Client: My target is an N-acetyltransferase from Enterobacterales: MGLNIRPVRSDDLDQLVALCAEHAEYEKMSYSDNGQQQRLQIALFSQPARLFIWVVADDNDDLHGYLSVTIDYSTWSAAQFVYMDCLYLTADLRGQGIGRQLMNTLIDFAEQQQCAEIQWQTPPDNQLGIGFYHHIGAASLTKIRFTLRQGSRLWHV

My starting design is a 90-residue minibinder: SDGKKKIPASAARRALKRIKEEDLDAAEVNALVAELIEEFGIDMDDYFDDHVDFFMRPSGGPSKAEILEFLANLAGDEEVAEEILELARQ

Modelled complex:
């Protein structure tokens, strides 16, 4: 099977949304389908783009994985950094070196954007994943992520 | 053989026995597997391509079954690996 990592195109979005739903299910999370495709199209293809996605496509342009990132800014460093949001590859493609190619794509993007830092998050019970991240040289910092949603006590509608 | 460094069959069999007899939960199995990786010098780079989605988890941690599937791939003996996979399917 010929596999190719490439930037997402507008005609990929139906399959990308399906991959996102599959990824969420794998992680025991929910994925909404209430305008996701249209909002993703805007985020990906507006100028400037707010979201960057690469897909793993076969010779028929069927998708088997994706890498999504944003560019964020640190006030204290006075510098941009890449935030890796998702990296997912379907089980049927394991062992073909694609995971390493996705990591290389992420690193190449960070270099192209002149970012010296890539950040991501994982839940604390992903102990083996955390061990892998340390093994490849990433440093960790424990934080509690808070979410304040519209309609909460402080944030009246 | 896939040429990757594996844990010895005796160690994998002891781990399987302990998991079953002590009814270890996901966190306990995870810790046990981490100990085996350290003890036997397993190169996690060798396993990344087989387990990308298992390692790269933005939201939810792995289930006990998923950790057992990873342990089965670490086992250096096909019979022990299949026994671990049988446990994962329960």

What is the site like?

Consultant: The target offers hydrophobic surface at M84, L87, L89, M103, L128 and F132, alongside Y26, E27 and exposed backbone around G95. The binder covers it mainly with helix 3 and the following loop. The structures and outcomes here are all computational predictions, not measured by experiment. Each design alters the best one so far, called the parent.

Client: What does F70A do in binder helix 4?

Consultant: It scores far below the starting design. Binder F70 rests against target L128, while alanine makes no steady contact. Removing the ring probably leaves that leucine less well covered.

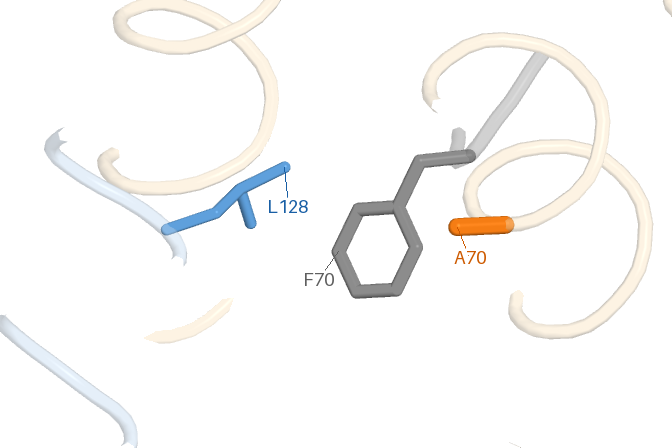
Binder change F70A beside target L128, with the old side chain gray, the new one orange and target residues blue. In every panel, a dashed line is a polar contact in that particular model; the discussion ignores those that don't recur across predictions.

Client: And D53Q, in helix 3?

Consultant: That is expected to help greatly, and it becomes the parent. Glutamine gives up the aspartate's salt bridge with target R94, stays against target Y26 and Y88, and adds a hydrogen bond to the backbone of target L87. A longer, neutral side chain that can donate hydrogen bonds seems to suit this spot.

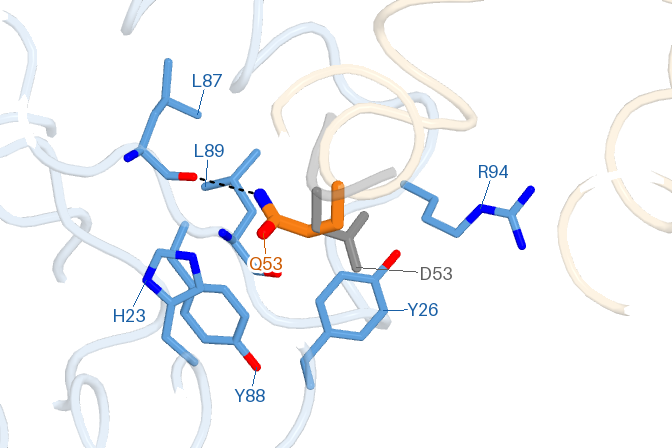
Binder change D53Q among target Y26, L87, Y88 and R94.

Client: How about S59R in the binder's loop?

Consultant: It scores far below the new parent. Arginine forms a salt bridge with target D85 and touches C86, but loses the serine's close fit against target E27 and M29. Binder P58 also leaves target E27, so the bulkier residue may disturb the loop more than the bridge repays.

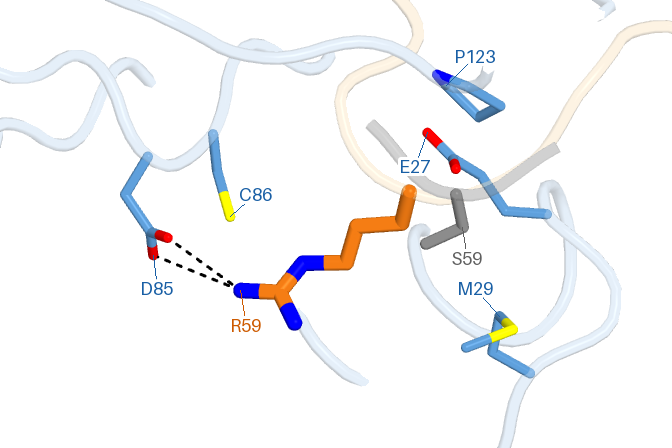
Binder change S59R with target E27, M29, D85 and C86.

Client: What happens with D49Y in helix 3?

Consultant: It is expected to hurt badly. Binder D49 hydrogen-bonds to the target backbone, at G99 and R100 through its side chain and at G95 through its own backbone. Tyrosine loses those bonds and lies against target R100 and M103. A small carboxylate likely suits the backbone NH groups at the start of that target helix.

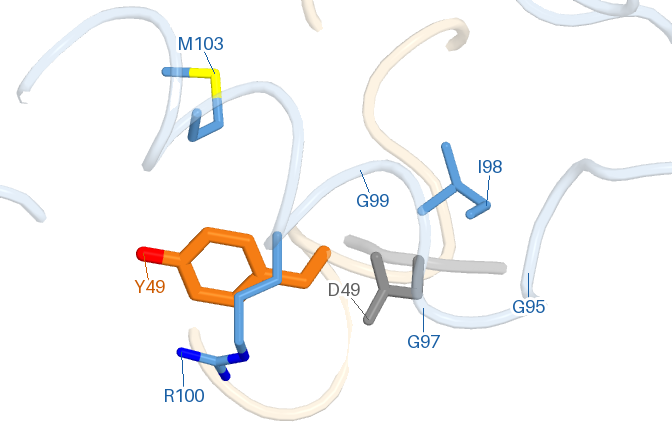
Binder change D49Y near target G95, G99, R100 and M103.

Client: And F48Y, next door?

Consultant: This design scores below the parent. The ring keeps its contacts with target G99, R100, M103 and F132, and the hydroxyl adds a hydrogen bond to the G99 backbone. The contacts don't explain the drop, though burying a polar group may carry a cost.

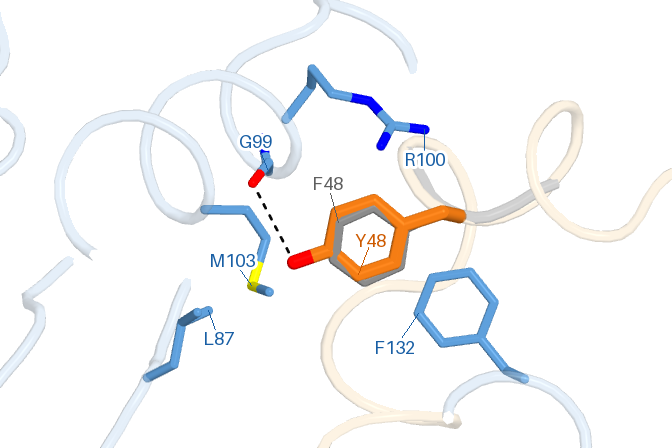
Binder change F48Y among target G99, R100, M103 and F132.

Client: What about R57S in the loop?

Consultant: It falls far below the parent. Binder R57 lies along target Y26 and N126, hydrogen-bonds to Y26, and uses its backbone to bond to target T122. Serine only grazes the target, apparently too short to span that gap.

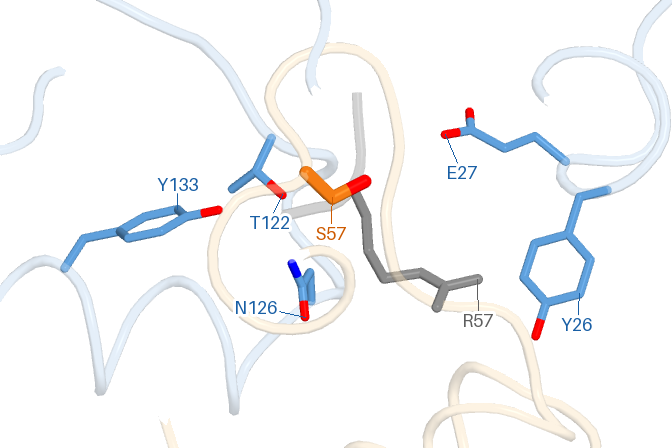
Binder change R57S with target Y26, E27, T122 and N126.

Client: How does M56N fare in the same loop?

Consultant: The change is expected to hurt considerably. Methionine nestles against target M84 and Y133, whereas asparagine hydrogen-bonds to target Y133 and the L87 backbone. Those bonds probably cannot make up for losing a flexible, nonpolar side chain in hydrophobic surroundings.

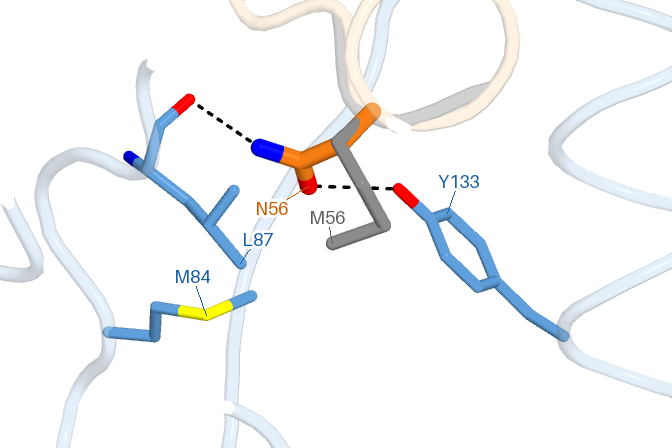
Binder change M56N beside target M84, L87 and Y133.

Client: Back in helix 3, what does F48G do?

Consultant: It scores far below the parent. Where phenylalanine touches target G99, R100, M103 and F132, glycine merely brushes F132, and neighboring binder D49 loses contacts too. Glycine likely leaves a cavity and may also loosen the helix.

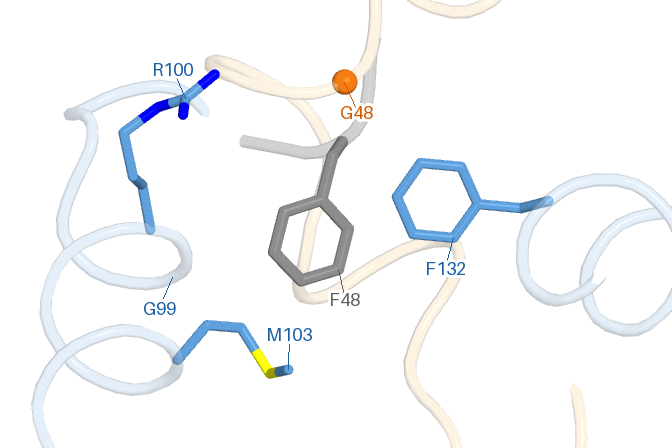
Binder change F48G with target G99, R100, M103 and F132.

Client: And I37A in helix 2?

Consultant: That is expected to hurt a great deal. Binder I37 only skims target L128, and alanine has no lasting contact, so direct contacts hardly explain the size of the effect. Isoleucine may brace the binder itself, since binder F55 and R57 both lose some contact without it.

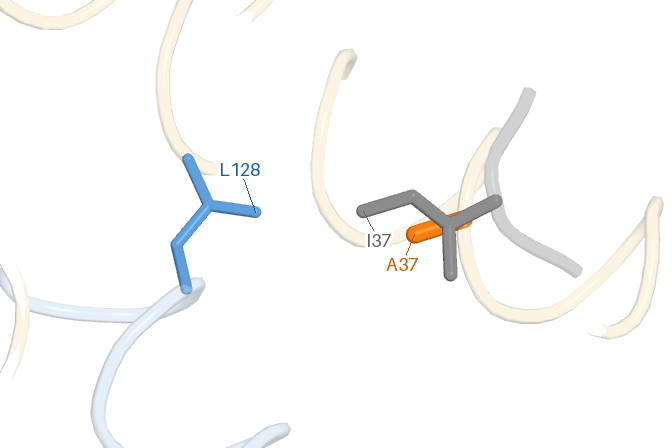
Binder change I37A near target L128.

Client: What if M44F and F55K are made together in helix 3?

Consultant: The pair scores far below the parent. Binder F44 keeps the methionine's contacts with target G131 and F132 and adds H135. Binder K55 loses the ring's fit against target L128, G129 and F132, along with its backbone bonds to target N126 and Y133, and the whole binder shifts. Placing a charge at a hydrophobic patch is a plausible cause, but neither change is tested alone.

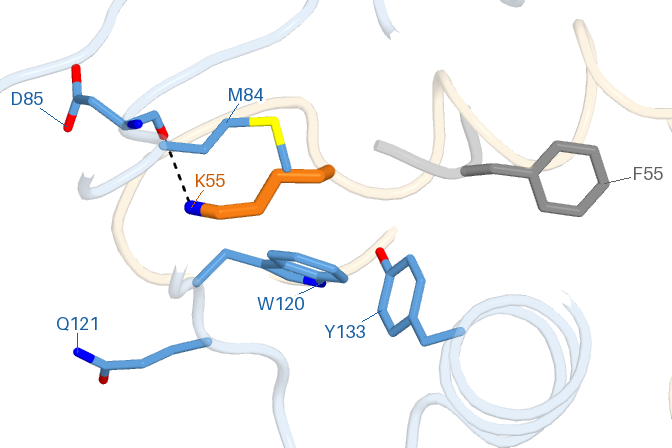
Binder change F55K, with the parent overlaid on this design's pose, near target M84, D85, W120, Q121 and Y133.

Client: How about F54L in that helix?

Consultant: It scores below the parent. Both side chains touch target L128, but with leucine, binder R57 slips off target N126 and binder S59 off target E27. The larger ring may help position the loop.

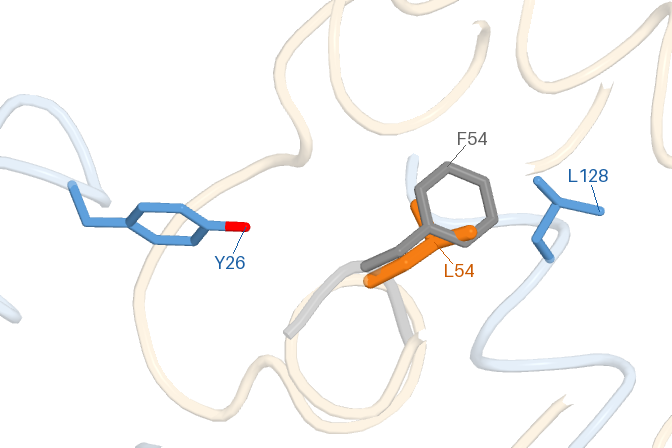
Binder change F54L with target Y26 and L128.

Client: What does R57A do in the loop?

Consultant: It is expected to hurt severely. Alanine keeps the backbone bond to target T122 but loses the arginine's contacts with target Y26 and N126. As with serine, this suggests the long side chain matters.

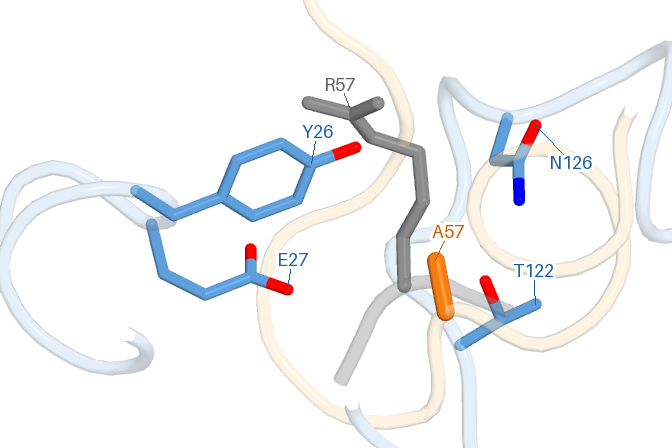
Binder change R57A among target Y26, E27, T122 and N126.

Client: And P58R with S59D, further along the loop?

Consultant: Together they score above the parent, and both are carried forward with D53Q. Where proline leans on target E27, binder R58 bonds to it through its backbone, lies against target D85 and C86, and forms a salt bridge with D85. Binder D59 keeps the backbone bond to target E27 and the contact with M29, adding a salt bridge to target R145. Matching both target charges plausibly helps, though neither change can be credited alone. S59R also reaches target D85, so that bridge is no guarantee.

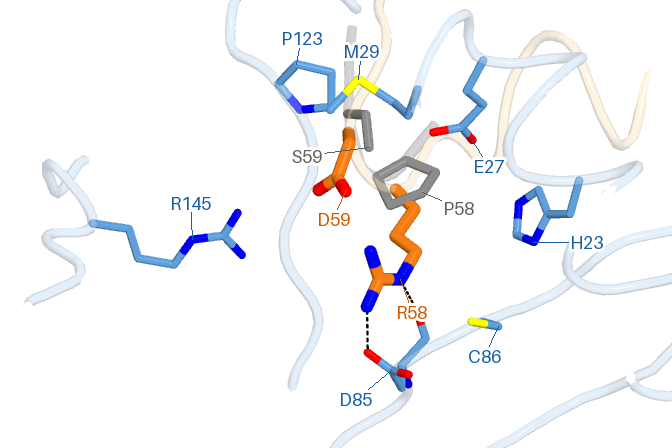
Binder changes P58R and S59D with target E27, M29, D85, C86 and R145.

Client: What about R57S in the loop, combined with N73I in helix 4?

Consultant: This design scores below the updated parent. Binder S57 hydrogen-bonds to target E27 and keeps the backbone bond to T122, but gives up target Y26, P123 and N126. Binder position 73 has no steady target contact either way. Losing arginine is the likelier cause given the earlier designs, although the effect of N73I is not isolated.

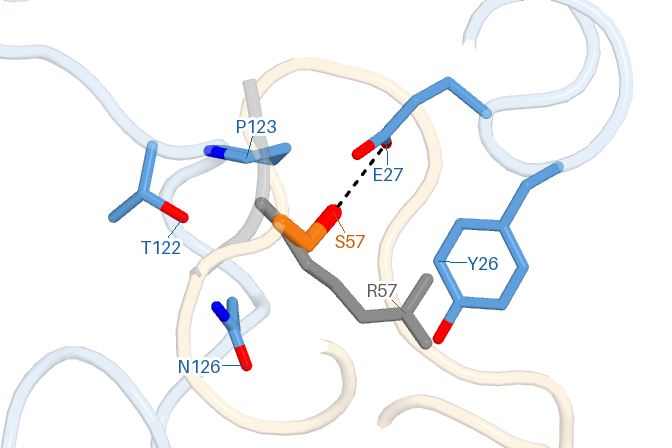
Binder change R57S near target Y26, E27, T122, P123 and N126.

Client: And A31R in helix 2?

Consultant: It scores about level with the parent, which stays in place. Alanine and arginine both just brush target Q127, suggesting that this position contributes little to the interface.

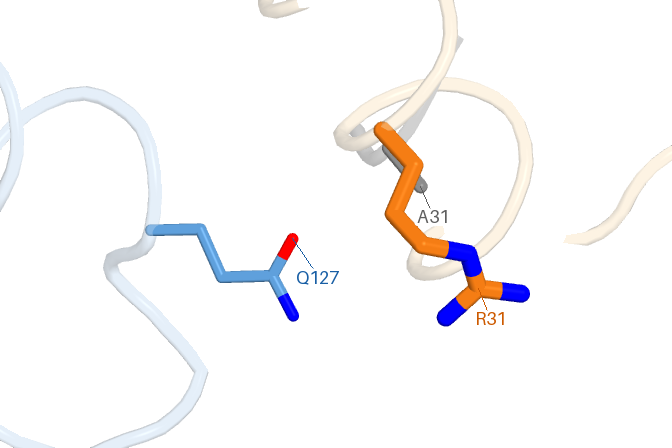
Binder change A31R beside target Q127.

Client: Which design comes out best overall?

Consultant: The one carrying D53Q, P58R and S59D. It scores far above the start, and its interface is predicted with confidence.

Its sequence is: SDGKKKIPASAARRALKRIKEEDLDAAEVNALVAELIEEFGIDMDDYFDDHVQFFMRRDGGPSKAEILEFLANLAGDEEVAEEILELARQ

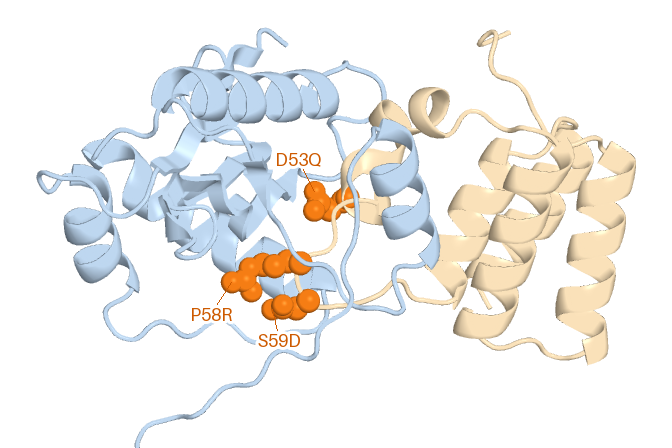
The whole final complex, with the target pale blue, the binder pale orange and the side chains from D53Q, P58R and S59D as orange spheres.

Client: So what does this target want from a binder?

Consultant: The predictions favor substantial nonpolar side chains over its hydrophobic surface: binder F48 against target M103 and F132, binder M56 against target M84 and Y133, and binder F54, F55 and F70 around target L128, with binder I37 as likely support.

They also favor polar groups with the right reach. Binder D49 bonds to target backbone near G95, binder Q53 reaches the backbone of target L87 and L89, and binder R57 spans target Y26 and N126. As a pair, binder R58 and D59 complement target D85 and R145.

They argue against shrinking the hydrophobic residues or R57, putting polar side chains at binder positions 48 and 56, and probably 55, or using tyrosine at 49 or arginine at 59. An added hydrogen bond or salt bridge is not expected to help when it costs a close fit the binder already has.